Redesigning a nanobody against a PadR-like regulator, swap by swap

The target is a transcriptional regulator PadR-like family protein from Eubacterium, and the binder is a nanobody.

Target sequence: MMIQQCKSCQGKNLERFIQPIILSILKQESEINGYAIIKKIGSYATFEGQSPDPTGVYRYLKQMAERGLIESSEAGRERRYSITPEGRHCLGNWRETLEEYQNRIRELCEELAQV

Starting nanobody: EVQLVESGGGTVQPGGSLRLSCEVSGTTFSIVMMGWDRQAPGKQRELVATIFSNGEIIYADSVKGRFAISRDKDKNTVYLEMNNLKPEDTAVYYCDVLLIDEERERDYDSWGQGTQVTVSS

Predicted starting complex, target first:
């Protein structure tokens, strides 16, 4: 997949797409716990019904909260997550980057078809 | 009921060292991560360090290179080695754990009562 050379969002492999998916989930639903987020990630076409490793997702949630992209709150012993304004901005940057990749891939496919 | 027992706090001079420990008991749920947060007077609780069940570790920038977190999986105990302590490290340190109950499809946060660390001459 050509995106191994991607410059945006600091990722170099497919696992970095977990971050924009988390942001998208939290833009649609606020105040949901980490296990619910894990299940919703598995429903994205990118993951083809394969739930990601829970430990990895909780690591992303922790890091994203530290970066201010999401926030957490406690309801009893349950931790719930919501997107922040900075997270919404970051999601917009992801959308722009992914659209650029889509265009570049389309152009490459057209070029390859001419040989 | 999940119980977290913290120990190892105390008062030290700047540049000193302390070792915190936290033992988790009373649960059969899977532990996804264990770690330490801290709260100084008049400030919000902040991350110090987290160790995940797969061995990955996160440190707050303010403690990188000075603190080291480790886990004894046989005892469900997490340790925090704190070196080169500074007055700004003065806080109540809370052990925390995240558990998952796969049957009920839920996660649970648990926190200890906290242990005081004071860095002063």
């Amino acid at each position: 997949m050509m995106i191994q050379q991607c410059k945006s969002c600091q990722g170099k492999n497919l696992e970095r797409f977990i971050q924009p998916i988390i942001l998208s989930i939290l833009k649609q639903e606020s105040e949901i716990n980490g296990y619910a987020i894990i299940k919703k990630i598995g429903s994205y076409a990118t993951f083809e019904g394969q739930s990601p490793d829970p430990t990895g997702v909780y690591r992303y949630l922790k890091q994203m909260a530290e970066r201010g992209l999401i926030e957490s709150s406690e309801a009893g012993r349950e931790r719930r997550y919501s997107i922040t304004p900075e997270g919404r901005h970051c999601l917009g940057n992801w959308r722009e980057t992914l659209e650029e990749y889509q265009n570049r891939i389309r152009e490459l496919c057209e070029e390859l078809a001419q040989v | 009921e999940v119980q977290l027992v913290e120990s190892g706090g105390g008062t030290v001079q700047p540049g000193g060292s302390l070792r915190l420990s936290c033992e988790v008991s009373g649960t059969t749920f899977s532990i996804v991560m264990m770690g330490w947060d801290r709260q100084a007077p008049g400030k919000q609780r902040e991350l110090v360090a987290t160790i995940f069940s797969n061995g990955e570790i996160i440190y707050a920038d303010s403690v990188k290179g000075r603190f080291a977190i480790s886990r004894d999986k046989d005892k469900n105990t997490v340790y925090l080695e704190m070196n080169n302590l500074k007055p700004e490290d003065t806080a109540v340190y809370y052990c925390d754990v995240l558990l998952i109950d796969e049957e009920r499809e839920r996660d649970y946060d648990s926190w200890g009562q906290g242990t005081q660390v004071t860095v002063s001459s």

Every structure and every outcome described here is computed, and none has been measured. Residues are numbered sequentially along each chain.

The first variant is p.Val32Thr + p.Thr50Ile. It is inferior to the starting design by the score, so the start remains the best design so far. In the start, the binder's Val32 (CDR1) rests against the target's Tyr58, and Thr50 (CDR2) against the target's Lys62. The variant has no reliably modelled placement, so its new contacts can't be read. One possible reason is that threonine offers Tyr58 a more polar surface than valine does.

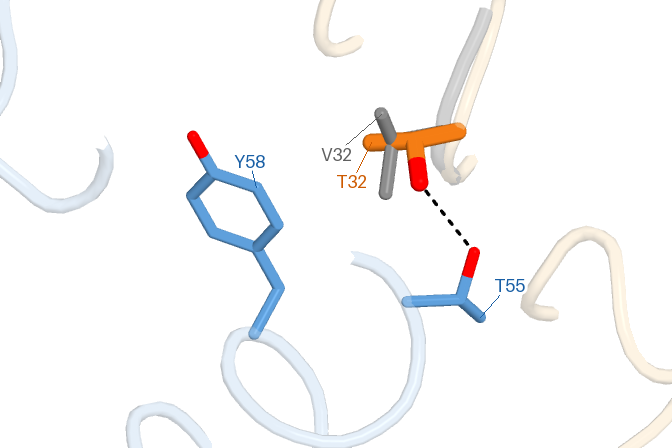
Close-up of p.Val32Thr near the target's Thr55 and Tyr58, with the old side chain gray, the new one orange and the target's residues blue. Each close-up shows one of several predicted models, with close polar atoms joined by dashes; some don't hold up in repeat predictions, and the text doesn't count them.

Next comes p.Glu56Val + p.Asp107Gly. It is expected to be a much weaker binder, and the start is kept. Glu56 (CDR2) forms a salt bridge with the target's Arg59. Asp107 (CDR3) uses its side chain to hydrogen-bond to the backbone of the target's Gly34 and Tyr35, and also bonds to Tyr58. Neither valine nor glycine has a side chain that can do such work, which probably explains the drop, though the pair can't be split and the new pose is uncertain.

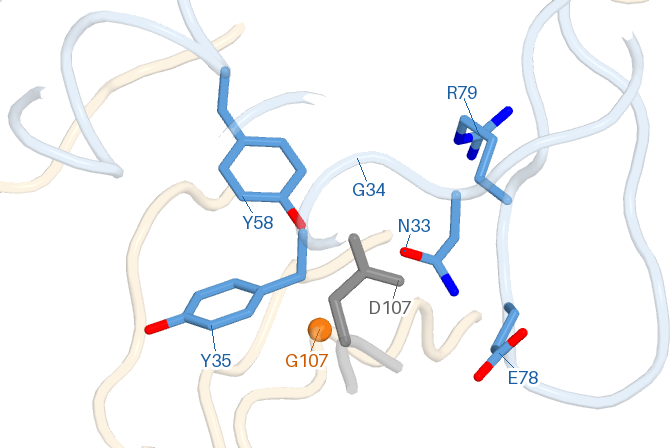
Close-up of p.Asp107Gly with the target's Gly34, Tyr35 and Tyr58 among the residues drawn.

Position 107 changes again in p.Asp107Tyr + p.Tyr108Glu. This variant strongly underperforms the best design so far in silico, and is dropped. Tyr108 (CDR3) only grazes the target's Arg77 beforehand, so there is little contact to lose there. Tyrosine at 107 is bulkier than aspartate and lacks its charge, a likely handicap. Again, the model settles on no dependable placement.

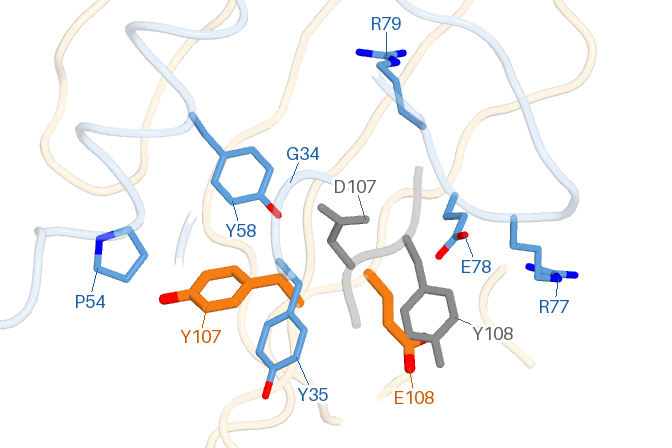
Close-up of p.Asp107Tyr and p.Tyr108Glu with the target's Gly34, Tyr35, Tyr58 and Arg77 among the residues drawn.

The next variant, p.Val32Tyr + p.Ser110Lys, is a poorer predicted binder, and the start stays in place. Tyr32 reaches both Pro54 and Tyr58 of the target, one more residue than Val32 touched. At the end of CDR3, however, Ser110 loses its hydrogen bond to the target's Arg77, and Lys110 merely brushes that residue. Two positive charges in the same area may be part of the problem. Elsewhere the binder's Asp96 gains a salt bridge with Arg79, while Asp107 no longer rests on Tyr58.

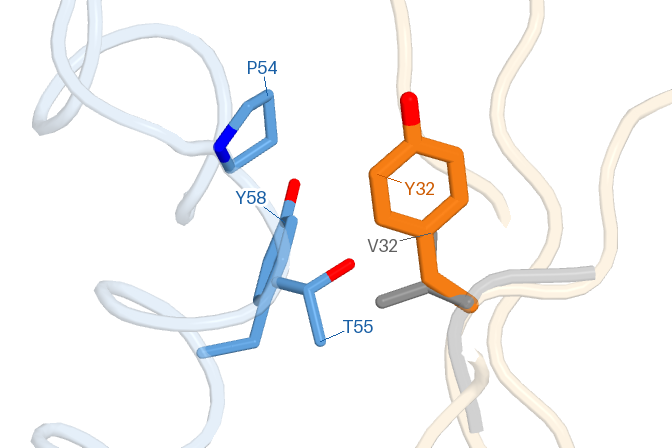
Close-up of p.Val32Tyr with the target's Pro54, Thr55 and Tyr58.

With p.Leu98Gly + p.Tyr108Leu, predicted affinity falls, and the best design so far is unchanged. Leu98 (CDR3) sits against the target's Tyr58, whereas Gly98 makes no steady contact with the target. That lost greasy surface is a plausible cause, since residue 108 grazes Arg77 both before and after. Asp107 picks up a contact with Gly34.

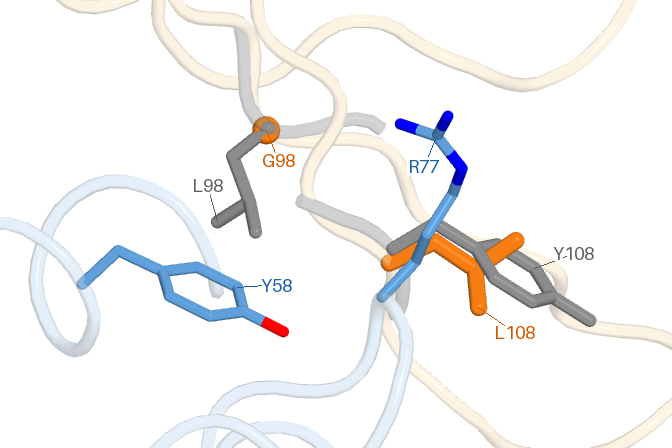
Close-up of p.Leu98Gly and p.Tyr108Leu with the target's Tyr58 and Arg77.

The variant p.Tyr108Trp + p.Asp109Tyr is level with the best design so far in silico, so it isn't carried forward. Trp108 lies more firmly against the target's Arg77. Asp109 (CDR3) starts with a salt bridge to the target's Arg79 but sits close to the like-charged Glu74. Tyr109 gives up the salt bridge, hydrogen-bonds to Arg79 instead, and keeps the backbone-to-backbone hydrogen bond with Arg77. These gains and losses may roughly cancel.

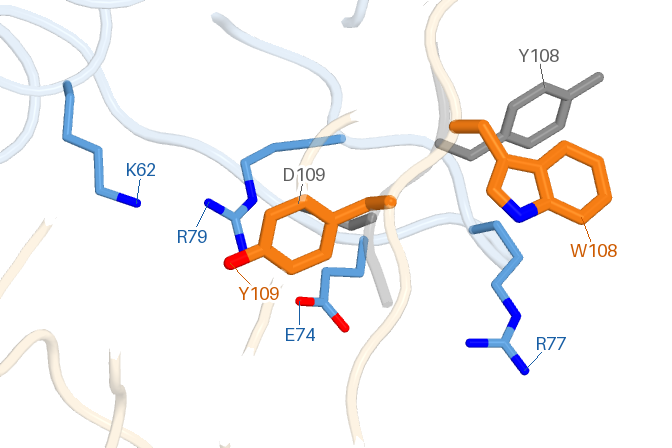
Close-up of p.Tyr108Trp and p.Asp109Tyr with the target's Lys62, Glu74, Arg77 and Arg79.

In CDR1 and CDR2, p.Met33Tyr + p.Asn54Asp outperforms the start in silico and becomes the best design so far. Tyr33 stays against the target's Lys62, as Met33 did. Asp54 still touches Thr55 and gains a salt bridge with Arg59, despite lying near the target's own Asp53. Glu56 loses its salt bridge with Arg59 at the same time, so one ionic pair replaces another and the contacts don't fully explain the improvement.

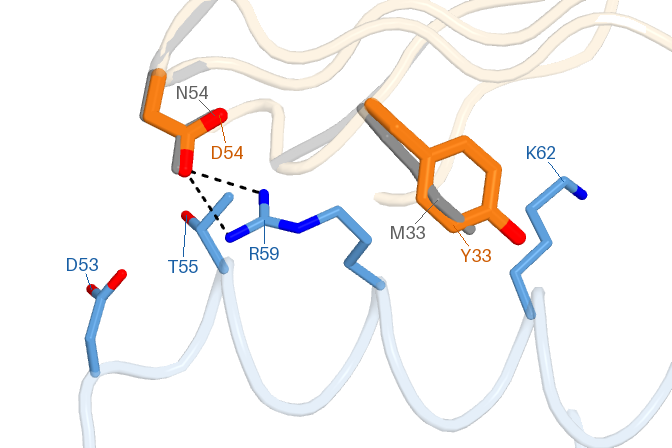
Close-up of p.Met33Tyr and p.Asn54Asp with the target's Asp53, Thr55, Arg59 and Lys62.

Building on that design, p.Leu98Met + p.Tyr108Arg is expected to enhance affinity and is carried forward. Met98 keeps the greasy contact with the target's Tyr58. Arg108 lies against Arg77, as Tyr108 did, although the two share a positive charge. Ile100 gains contact with Pro54, and Leu47 loses Glu66. Like charges would normally argue against this arginine, so the contacts leave the gain largely unexplained.

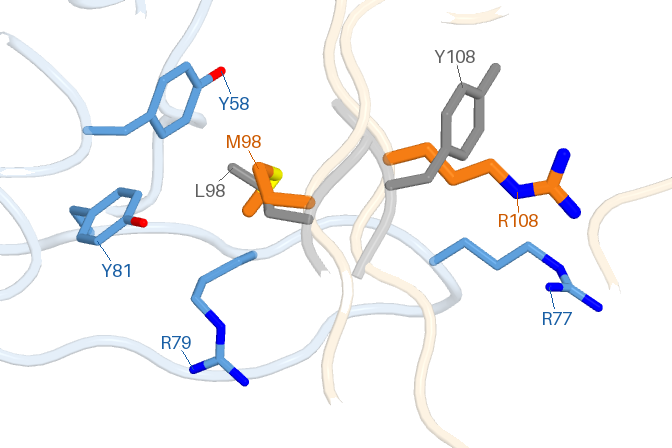
Close-up of p.Leu98Met and p.Tyr108Arg with the target's Tyr58, Arg77, Arg79 and Tyr81.

The next pair is p.Glu102Tyr + p.Asp107Ile. It is far inferior by the score, and the best design so far stands. Tyr102 gains the target's Pro54, but Ile107 touches only Tyr35 and loses every hydrogen bond that Asp107 made to Gly34, Tyr35 and Tyr58. A greasy side chain can't replace those bonds, which probably hurts. The disturbance spreads: Asp109 also loses its salt bridge with Arg79.

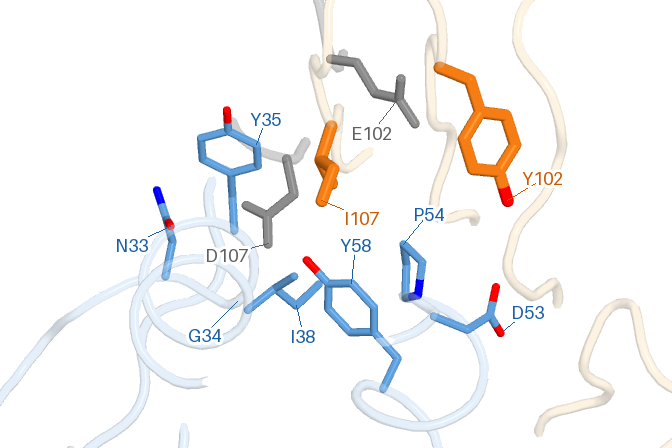
Close-up of p.Glu102Tyr and p.Asp107Ile with the target's Gly34, Tyr35, Pro54 and Tyr58 among the residues drawn.

Now p.Asp107Glu + p.Asp109Tyr: it is superior by the score and becomes the best design so far. Glu107 keeps all the hydrogen bonds of Asp107 and adds one to the backbone of the target's Arg79. Tyr109 trades the salt bridge with Arg79 for contact with Glu74, Glu78 and Arg79, and keeps its backbone bond to Arg77. Glutamate has the same charge as aspartate on a longer side chain, which may help it reach more partners, but the two swaps can't be credited separately.

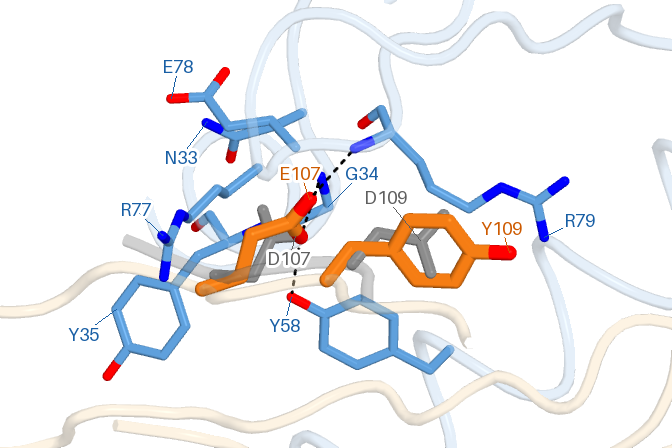
Close-up of p.Asp107Glu and p.Asp109Tyr with the target's Gly34, Tyr35, Tyr58, Arg77 and Arg79 among the residues drawn.

From this new base, p.Tyr33Trp + p.Glu107Asn is expected to reduce affinity sharply, and is not kept. Trp33 holds on to the target's Lys62 but loses Tyr58. Asn107 still hydrogen-bonds to Tyr58 and the backbone of Arg79, yet loses the bonds to the backbone of Gly34 and Tyr35. Asparagine is shorter than glutamate and uncharged, a likely contributor.

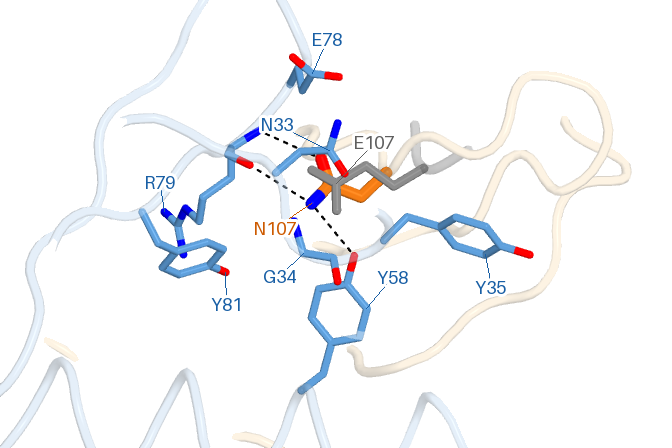
Close-up of p.Glu107Asn with the target's Gly34, Tyr35, Tyr58 and Arg79 among the residues drawn.

The variant p.Glu107Met + p.Tyr109Trp is a far poorer predicted binder, so the best design so far is retained. Met107 touches the target's Tyr35 and Tyr58 but makes no hydrogen bonds. Trp109 keeps Glu74 and Arg79, while its contact with Glu78 and the backbone bond to Arg77 disappear. Methionine's lack of polar groups probably matters, but tryptophan's share is unclear.

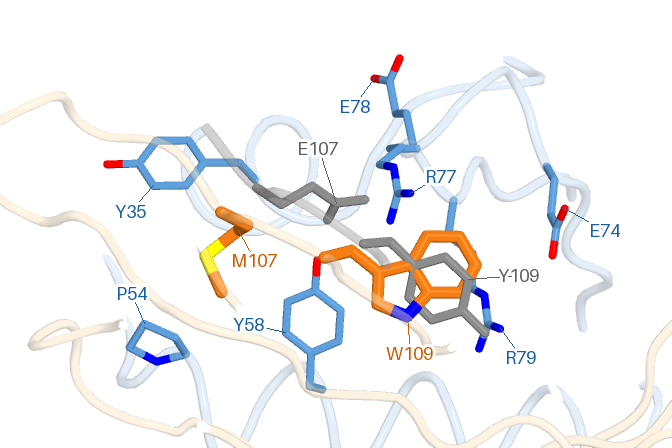
Close-up of p.Glu107Met and p.Tyr109Trp with the target's Tyr35, Tyr58, Glu74, Arg77 and Arg79 among the residues drawn.

Then p.Tyr33Leu + p.Glu105Met is tried, and it is expected to be a weaker binder than the best design so far, which stays. Leu33 only skims the target's Tyr58 and leaves Lys62 altogether. Met105 (CDR3) still touches Tyr35 and Lys39 but can't form the salt bridge that Glu105 makes with Lys39. Losing that opposite charge is a reasonable suspect, alongside the smaller residue at 33.

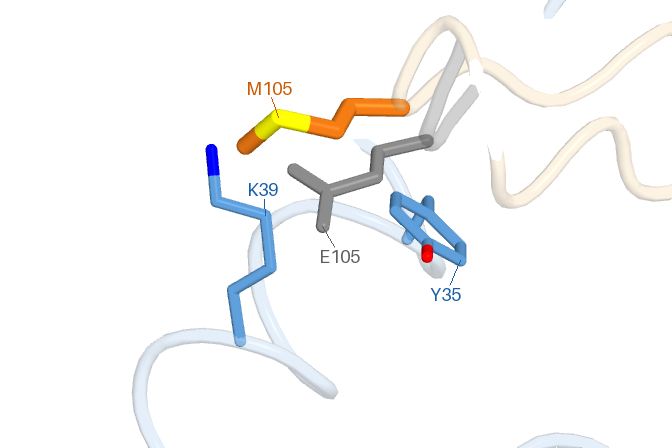
Close-up of p.Glu105Met with the target's Tyr35 and Lys39.

For p.Arg106Met + p.Glu107Phe, the score drops a long way and the variant is set aside. Arg106 (CDR3) barely meets the target's Tyr35 to begin with, whereas Glu107 is rich in hydrogen bonds. Phenylalanine can't supply them, which fits the result, though the modelled pose is too uncertain to show what replaces them.

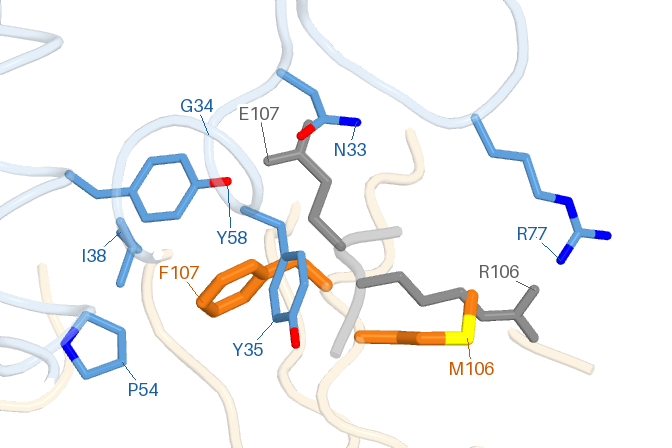
Close-up of p.Arg106Met and p.Glu107Phe with the target's Gly34, Tyr35, Tyr58 and Arg77 among the residues drawn.

The swaps p.Val32Ile + p.Arg108Tyr leave predicted binding essentially unchanged, so the best design so far is not replaced. Ile32 rests on the target's Tyr58 just as Val32 did, and isoleucine is a similar greasy side chain. Tyr108 touches Arg77 more lightly than Arg108. Tyr33 and Tyr109 each gain a hydrogen bond to Arg79, while Ile58 loses Lys62 and Met98 loses Arg79.

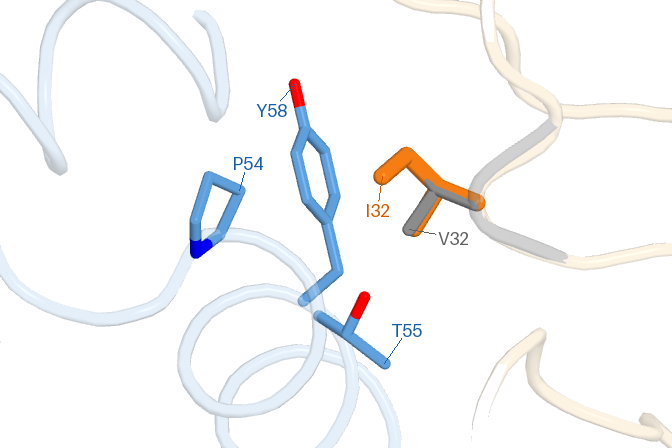
Close-up of p.Val32Ile with the target's Pro54, Thr55 and Tyr58.

Next, p.Phe52Tyr + p.Tyr109Arg underperforms heavily in silico and goes no further. Tyr52 (CDR2) keeps the target's Thr55, Tyr58 and Arg59 but loses Lys62. Arg109 gains a salt bridge with Glu74 and keeps the backbone bond to Arg77, but it now sits near the like-charged Arg79. That repulsion may outweigh the new ionic pair. Several neighbors also lose contacts, including Tyr33 and Ile58 with Lys62.

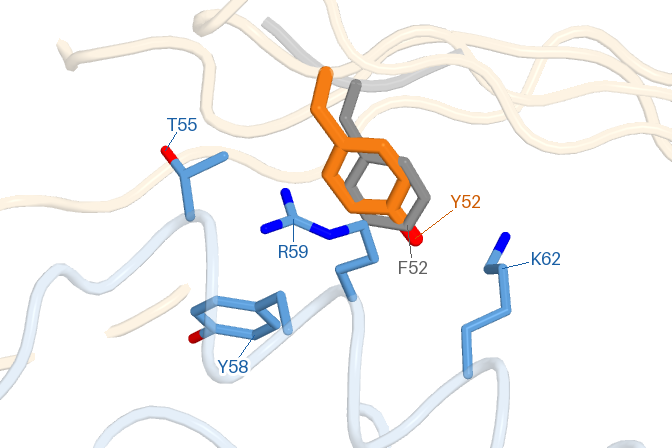
Close-up of p.Phe52Tyr with the target's Thr55, Tyr58, Arg59 and Lys62.

The variant p.Glu56Thr + p.Glu105Pro is inferior by the score, and the best design so far holds. Thr56 still touches the target's Arg59. Pro105 keeps Tyr35 but loses Lys39 and the salt bridge with it, a probable cost because proline carries no charge. Arg45 gains a salt bridge with Glu74, while Glu107 loses its hydrogen bond to the backbone of Tyr35.

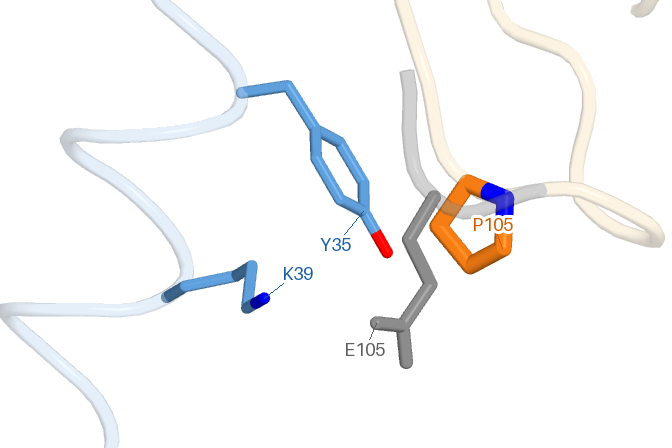
Close-up of p.Glu105Pro with the target's Tyr35 and Lys39.

The best design overall is therefore the one carrying p.Met33Tyr + p.Asn54Asp + p.Leu98Met + p.Asp107Glu + p.Tyr108Arg + p.Asp109Tyr. It is expected to be a far stronger binder than the start.

Final nanobody: EVQLVESGGGTVQPGGSLRLSCEVSGTTFSIVYMGWDRQAPGKQRELVATIFSDGEIIYADSVKGRFAISRDKDKNTVYLEMNNLKPEDTAVYYCDVMLIDEERERERYSWGQGTQVTVSS

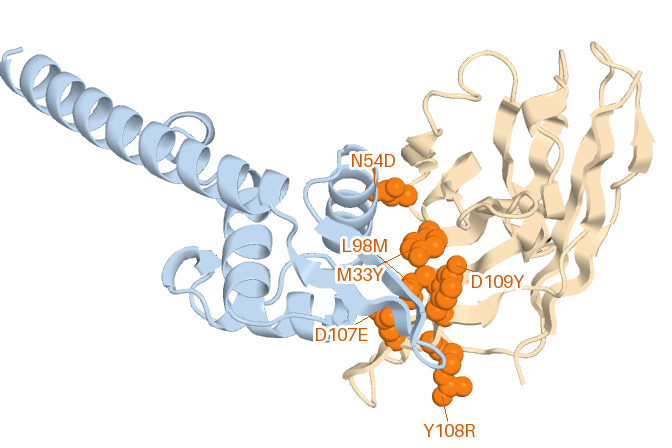
The whole final complex, with the target pale blue, the binder pale orange and the side chains that differ from the start shown as orange spheres.

What does this target want from a binder? Above all, the predictions favor an acid at position 107, facing Gly34, Tyr35 and Tyr58. Glycine, tyrosine, isoleucine, asparagine, methionine and phenylalanine there all belong to variants that fall far behind. Each had a partner swap, but the pattern is consistent. Glutamate appears in the best design, and aspartate also serves.

Position 105 favors glutamate, which pairs with Lys39; both variants without it do worse. Near Arg59, an acid at 54 looks useful, and keeping Glu56 seems prudent, though no variant isolates either.

Around Tyr58, the predictions favor modest greasy side chains: valine or isoleucine at 32, and leucine or methionine at 98. Threonine or tyrosine at 32 and glycine at 98 appear only in weaker variants. Tyrosine at 33, near Tyr58 and Lys62, looks preferable to tryptophan or leucine, with the same doubt about partners.

At 109, tyrosine suits the mixed charges of Glu74, Glu78 and Arg79, while arginine and tryptophan come with large losses. Position 108 is more forgiving: arginine is in the best design, but a variant returning it to tyrosine does about as well. The main things to avoid are uncharged replacements at 107 and 105, and, more tentatively, added positive charge at 109 or 110, close to Arg77 and Arg79.